User: The target is a ubiquitin-like domain-containing protein from Morchella.

Target sequence: MTFLTIQIFIKKDCGKTITLDVNPSDSIKTVKAKIQDKEGMVPTHYFRLKFNCKYLDDDKTVEFYQVVKESTLWMVWPLPGDVRGKVDGLGAVSSMA

Starting binder: SPQDLKNLRRMKRLRRELKRIIDEAKRNPGKASKSNLREMENHYRRMGRRIRDYELYIKLKSQ

This is the structural model for those sequences.
């Protein structure tokens, strides 16, 4: 018997939307594990979840971010080391083409 | 700079780790959805391009 579960949506980078049942007390780490259980092998430390333009910390809970039933979280794959603006400022390479 | 090189090494390590995960998923069909495998492979390619850009940035900054 499951109490206090809410249904939320996860929007994947490829455009697919999946549905998860989560407890508001679940950590974001737990939510990522549920994504892995539903979608199969996916490296949870390479993607992050976003809600209301904020990256969600693994150690915080669903309720901490005020995620409610039928909210959509965005599954994103951030890339470190964005230097596009920095290279343009150096004048060596144009990335605007 | 020492921080730039540390960042580059971390990016390269993460990319190698992702390659191992992709290869494992290919050896075990059904363990990862086709859409997950596609997303991982796309990210792997994107990381490669980002690493090359970062190497260029370090080179230009040192001039």
């Amino acid at each position: 018997m499951t109490f206090l579960t809410i249904q939320i949506f996860i929007k994947k980078d490829c455009g697919k939307t999946i549905t998860l049942d989560v407890n508001p007390s679940d950590s974001i780490k737990t939510v990522k594990a549920k994504i892995q259980d539903k979608e199969g092998m996916v490296p949870t430390h390479y993607f992050r979840l976003k809600f209301n333009c904020k990256y969600l910390d693994d150690d915080k809970t669903v309720e901490f971010y005020q995620v409610v039933k039928e909210s959509t979280l965005w599954m994103v794959w951030p890339l470190p080391g964005d230097v596009r603006g920095k290279v343009d400022g150096l004048g060596a390479v144009s990335s605007m083409a | 700079s020492p921080q730039d090189l540390k960042n580059l090494r971390r990016m390269k390590r993460l990319r190698r780790e992702l390659k191992r995960i992709i290869d494992e998923a290919k050896r075990n069909p059904g363990k990862a959805s086709k859409s997950n495998l596609r997303e991982m492979e796309n990210h792997y390619r994107r990381m490669g391009r980002r690493i090359r850009d970062y190497e260029l940035y370090i080179k230009l900054k040192s001039q």

Reply: Every structure and outcome discussed here is a computational prediction, not a measurement.

User: Binder N36, in the second helix, hydrogen-bonds to target K12 and the backbone of target E39. What does N36R do?

Reply: The design ranks far lower than the starting sequence, which remains the parent. No reliable binding pose emerges, so there are no new contacts to read. Arginine may be too long for this site, and its positive charge may repel target K12.

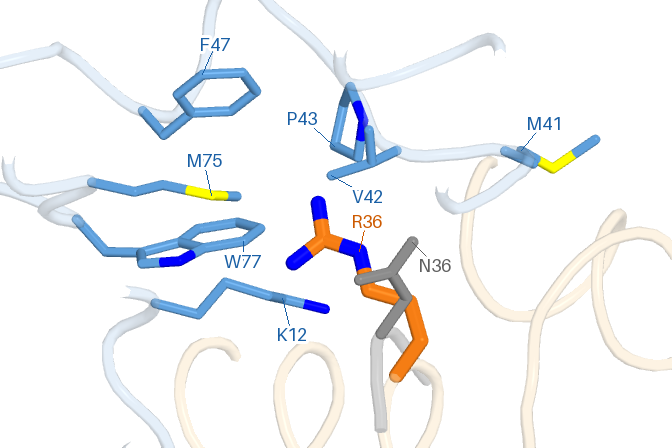
N36R laid onto the parent's pose near target K12, V42 and W77, with the old side chain gray, the new one orange and target residues blue. The close-ups each come from a single predicted structure, whose polar contacts are dashed; only those that persist from model to model count as bonds in the text.

User: In the first helix, binder L14 rests against target Y46 and hydrogen-bonds to it through its own backbone. How does L14K fare?

Reply: It ranks higher and becomes the parent sequence. Lysine keeps both contacts, probably because its hydrocarbon stem can lie against the ring while its charged tip stays in water. Elsewhere, binder S33 and N36 gain hydrogen bonds to the target backbone at E39 and G40, and binder R50 gains a salt bridge with target D82, so the benefit may be indirect.

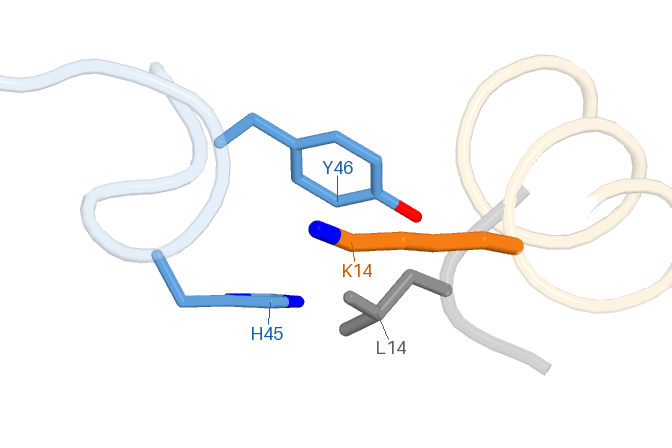
L14K beside target H45 and Y46.

User: Binder K31 lies against target M41, sharing a backbone hydrogen bond. Binder E39 touches target K12, D13, C14 and W77, hydrogen-bonding to W77 and the D13 and C14 backbone. What about K31R+E39Y?

Reply: This pair ranks far lower and is dropped. The binder cannot be placed with confidence. A bulky tyrosine may fail to replace glutamate's hydrogen bonds, but either change could be responsible.

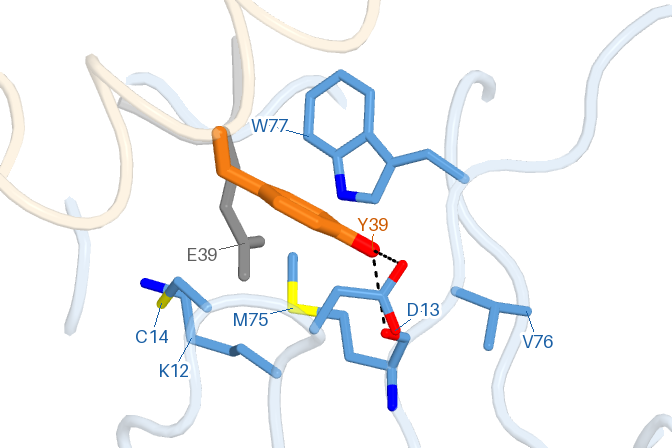
E39Y among target K12, D13, C14 and W77.

User: Binder L18 touches target Y46 and bonds to it through its own backbone, while binder M47 touches target L79. What happens with L18F+M47Y?

Reply: The design ranks lower, so the parent sequence stays. F18 contacts target P43, Y46 and W77 but loses the hydrogen bond, and Y47 contacts target L79 and P80. Despite gains elsewhere, binder I21 leaves target M41, and binder S33 and N36 lose their recently gained bonds. The two rings may be nudging the binder out of its fit.

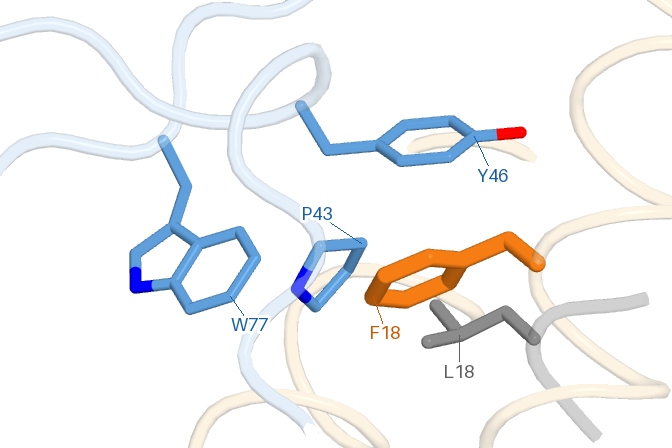
L18F with target P43, Y46 and W77.

User: Binder A32, in the loop between the helices, sits against target M41. And A32V?

Reply: It ranks lower and is not kept. Valine still touches target M41, but binder I21 loses that contact and binder N36 loses its bond to target G40. The branched side chain may fit awkwardly in the loop as this parent arranges it.

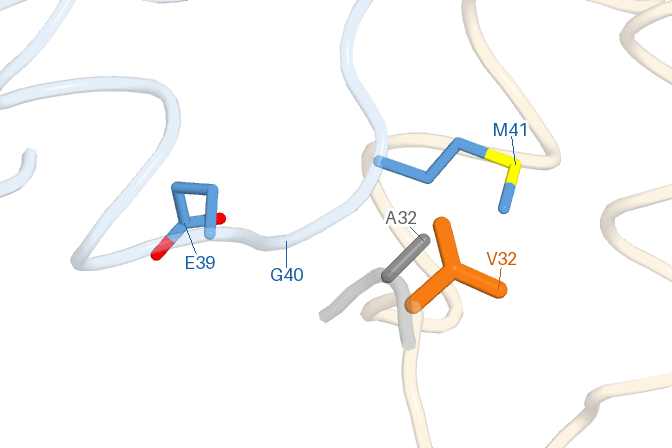
A32V next to target E39, G40 and M41.

User: In the parent sequence, binder N36 bonds to target K12 and the backbone of target E39 and G40, and touches V42. What does N36L give?

Reply: The ranking is about the same, and the parent stands. Leucine trades the hydrogen bonds for packing against target E39, V42 and W77. Some contacts around the loop disappear, while binder D53 gains a salt bridge with target R84 and binder L56 meets target V87. Gains and losses plausibly cancel.

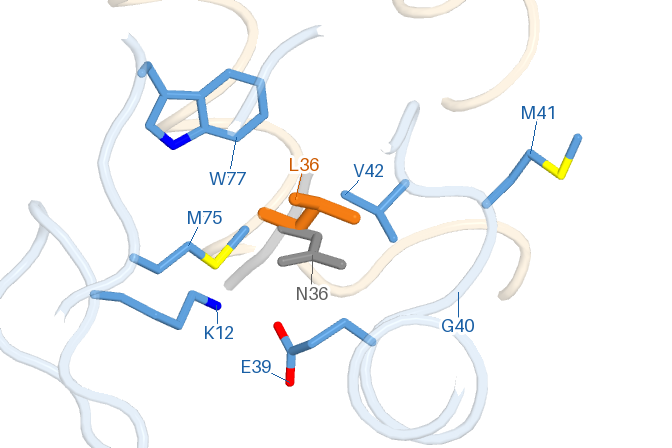
N36L among target K12, E39, V42 and W77.

User: Binder K61, near the end of the second helix, has no lasting contact with the target. Does K61M matter?

Reply: The design ranks lower, so lysine stays. Methionine makes no lasting contact either, and the interface does not explain the drop.

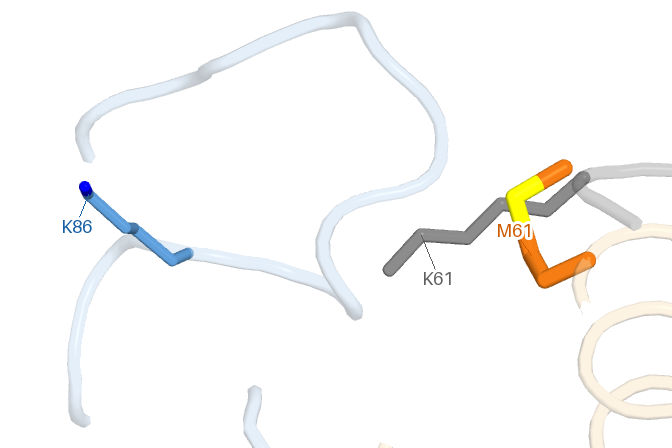
K61M with target K86.

User: What about L18F alone, replacing the leucine that rests on target Y46?

Reply: It ranks far lower and is discarded. No dependable pose is predicted, which suggests the ring is too bulky here. Since L18F+M47Y falls less from the same parent, M47Y appears to soften the damage.

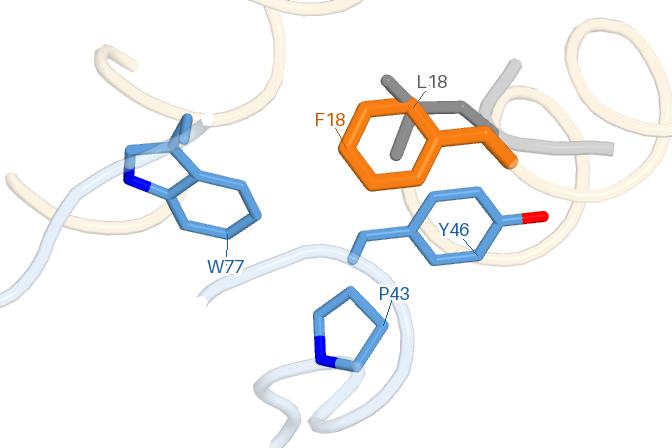
L18F alone, near target P43, Y46 and W77.

User: N36S shortens the binder residue that contacts target K12, E39, G40 and V42. How does it rank?

Reply: Higher, and N36S joins L14K in the parent sequence. Serine hydrogen-bonds to target K12 and E39. Binder E39 gains a salt bridge with target K12 and binder S35 reaches target K16, although a few contacts go, including binder E39's bond to target W77. With leucine neutral and arginine far lower, a small polar residue seems to fit best, perhaps by leaving its neighbours room.

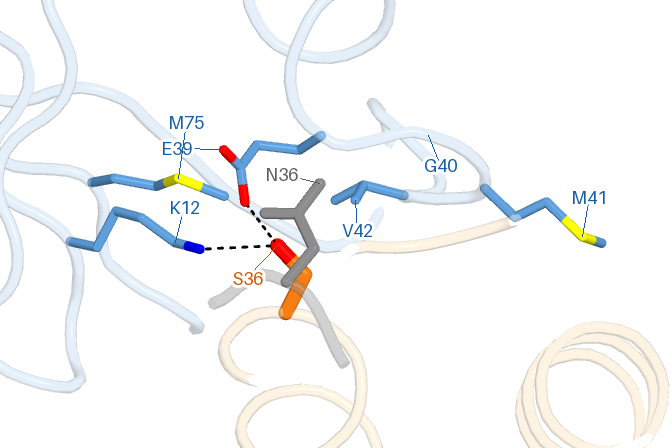
N36S with target K12, E39, G40 and V42.

User: Binder R10, in the first helix, has no steady partner on the target, and binder A32 touches target M41. What comes of R10G+A32V?

Reply: The design ranks higher, and both changes enter the parent sequence. G10 makes no steady contact, and V32 stays on target M41. The pose shifts: binder K14 gains a bond to the backbone of target H45, while binder E17 and S35 leave target Y46 and K16. The new seating may explain the gain. A32V ranks lower alone, but in a parent lacking S36, so neither change can take the credit.

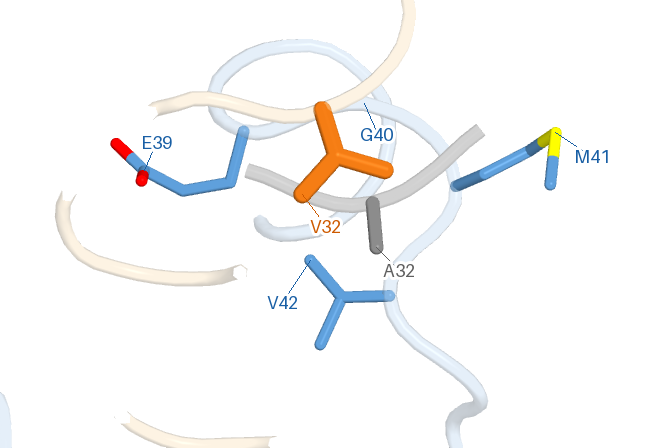
A32V beside target E39, G40, M41 and V42.

User: Binder K61 now just grazes target L90. What if K61E reverses its charge?

Reply: The design ranks about level, and the parent is unchanged. Glutamate finds no steady partner, so charge seems to matter little at this edge.

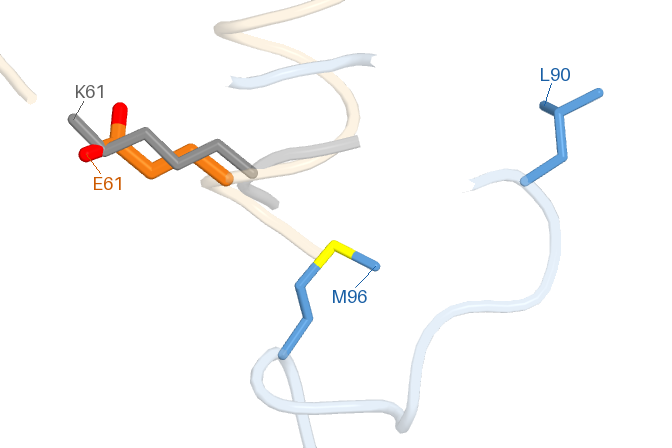
K61E with target L90 and M96.

User: In the second helix, binder R46 bonds to the backbone of target W77 and touches L79. Binder Y57 lies against target V83, K86, V87 and L90. How does R46E+Y57L do?

Reply: It ranks lower, and neither change is kept. The pose shifts, E46 touches target L79 without the hydrogen bond, and L57 has no stable contact. Glutamate cannot donate arginine's bond, and leucine may be too short to reach the largely nonpolar patch. Either loss could account for the result.

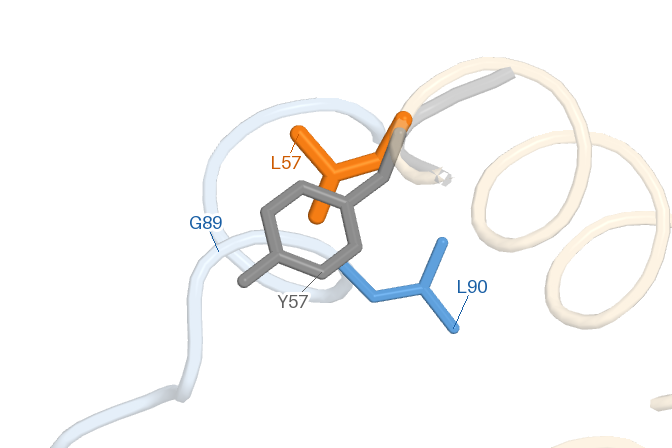
Y57L near target G89 and L90, with the parent binder laid onto the new pose.

User: Binder K14 bonds to the backbone of target H45 and still holds target Y46. What does K14F do?

Reply: The design ranks lower, leaving K14 in place. Phenylalanine keeps the target Y46 contacts and packs against target H45, P80 and V87, but cannot make lysine's side-chain bond. Binder M47 also loses target Y46. As lysine outranks both leucine and phenylalanine, this position probably prefers a flexible chain with a polar tip to extra nonpolar surface.

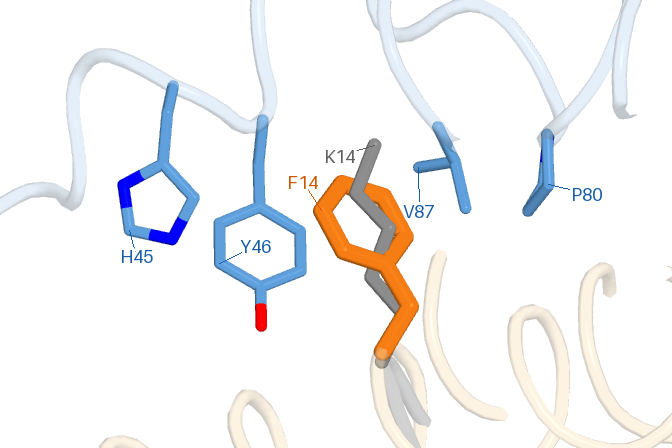
K14F among target H45, Y46, P80 and V87, with the parent binder laid onto the new pose.

User: Binder M11, in the first helix, only brushes target P80 and G81. And M11W?

Reply: The ranking hardly moves, so M11 stays. Tryptophan settles against both residues, while binder M47 loses target Y46. The extra packing may simply be worth little here.

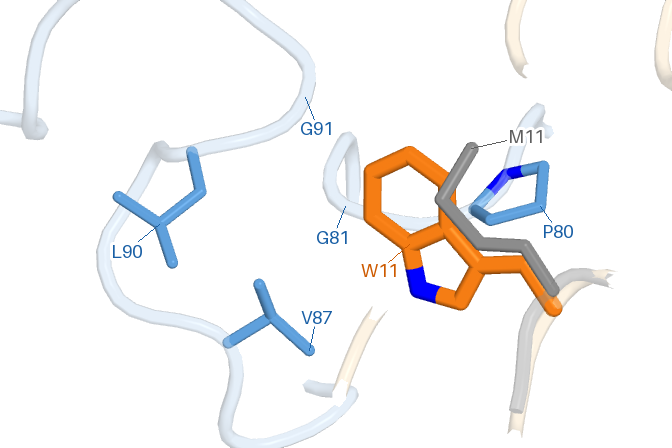
M11W near target P80, G81, V87 and L90, with the parent binder laid onto the new pose.

User: Binder S33, in the loop, holds target E39 through backbone and side-chain hydrogen bonds, and binder R46 contacts target W77 and L79. What about S33D+R46E?

Reply: That design ranks far lower and is set aside. The prediction gives no trustworthy pose. Aspartate may repel target E39, but R46E appears in both this and another lower-ranking pair, never alone, so the blame cannot be divided.

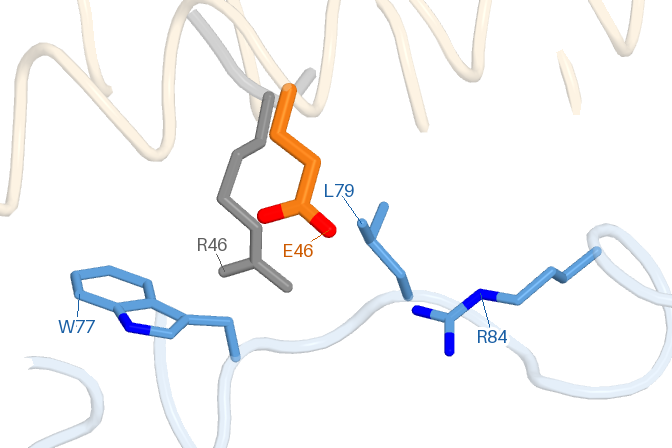
R46E with target W77, L79 and R84.

User: Binder E39 forms a salt bridge with target K12, bonds to the backbone of target D13 and C14, and touches W77, though it lies near D13's negative charge. How does E39D compare?

Reply: It ranks about the same, and the parent keeps glutamate. Aspartate retains the bond to target C14 and packing on D13, C14 and W77, still near the like charge. It loses the salt bridge and the bond to target D13, which suggests those are dispensable.

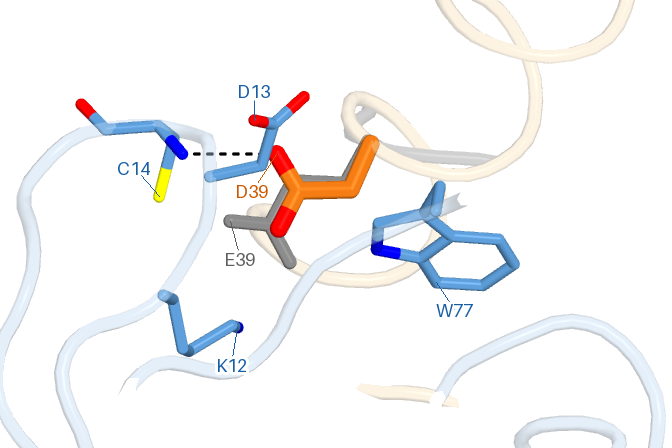
E39D among target K12, D13, C14 and W77.

User: Binder D53, in the second helix, forms a salt bridge with target R84. What does D53N change?

Reply: Little in the ranking, so the parent sequence stays. Asparagine loses the bridge and only skims target V87. Binder H43 gains a bond to the backbone of target W77, while binder K14 loses its bond to target H45 and binder M47 leaves target Y46. The bridge probably contributes little, or the new bond offsets it.

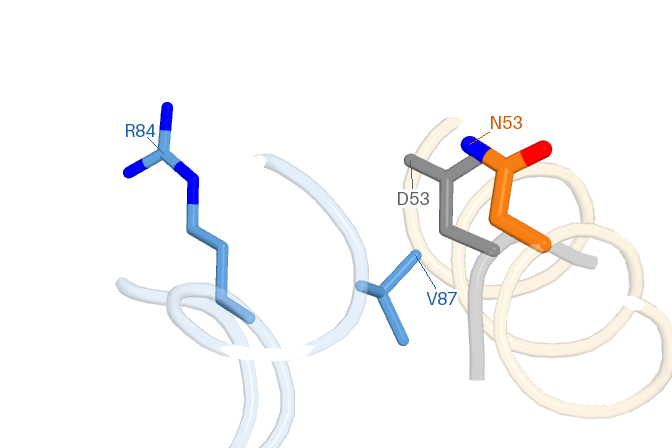
D53N beside target R84 and V87.

User: Which design is best overall, and what does this target want from a binder?

Reply: The best is R10G+L14K+A32V+N36S, which ranks far higher than the start and has a confidently predicted interface.

Its sequence: SPQDLKNLRGMKRKRRELKRIIDEAKRNPGKVSKSSLREMENHYRRMGRRIRDYELYIKLKSQ

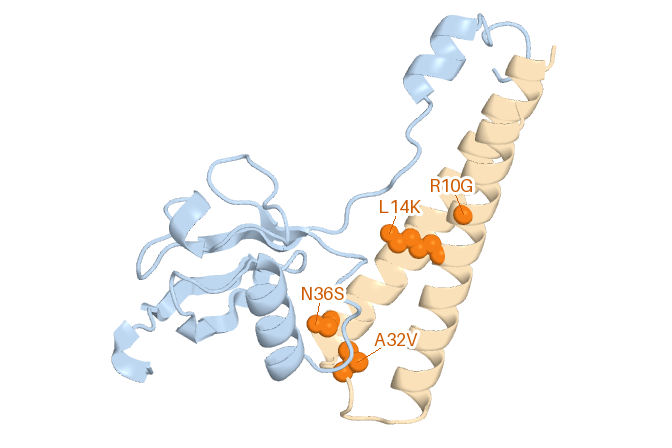
The whole final complex, with the target pale blue, the binder pale orange and side chains that differ from the start as orange spheres.

In the binder's first helix, the predictions favor lysine at 14 and leucine at 18, both against target Y46. Binder E24, K31 and V32 gather around target M41, although valine is favored only in the company of G10 and S36. Small polar side chains at binder 33, 35 and 36 supply hydrogen bonds around target K12 and E39, with the clearest evidence for serine at 36. Either acidic residue suits binder 39, beside target C14.

Further along the second helix, binder M40, H43, R46, M47 and R50 cover the surface around target W77 and L79, and binder Y54 and Y57 reach the stretch from target G81 to L90. These roles rest mainly on modelled contacts. Binder positions 11 and 53 tolerate the changes tried, and 61 accepts either charge.

The predictions disfavor phenylalanine at binder 14 or 18, arginine at 36 and methionine at 61, along with the pairs K31R+E39Y, R46E+Y57L and S33D+R46E. Overall, they favor well-placed polar groups and a close fit over added bulk.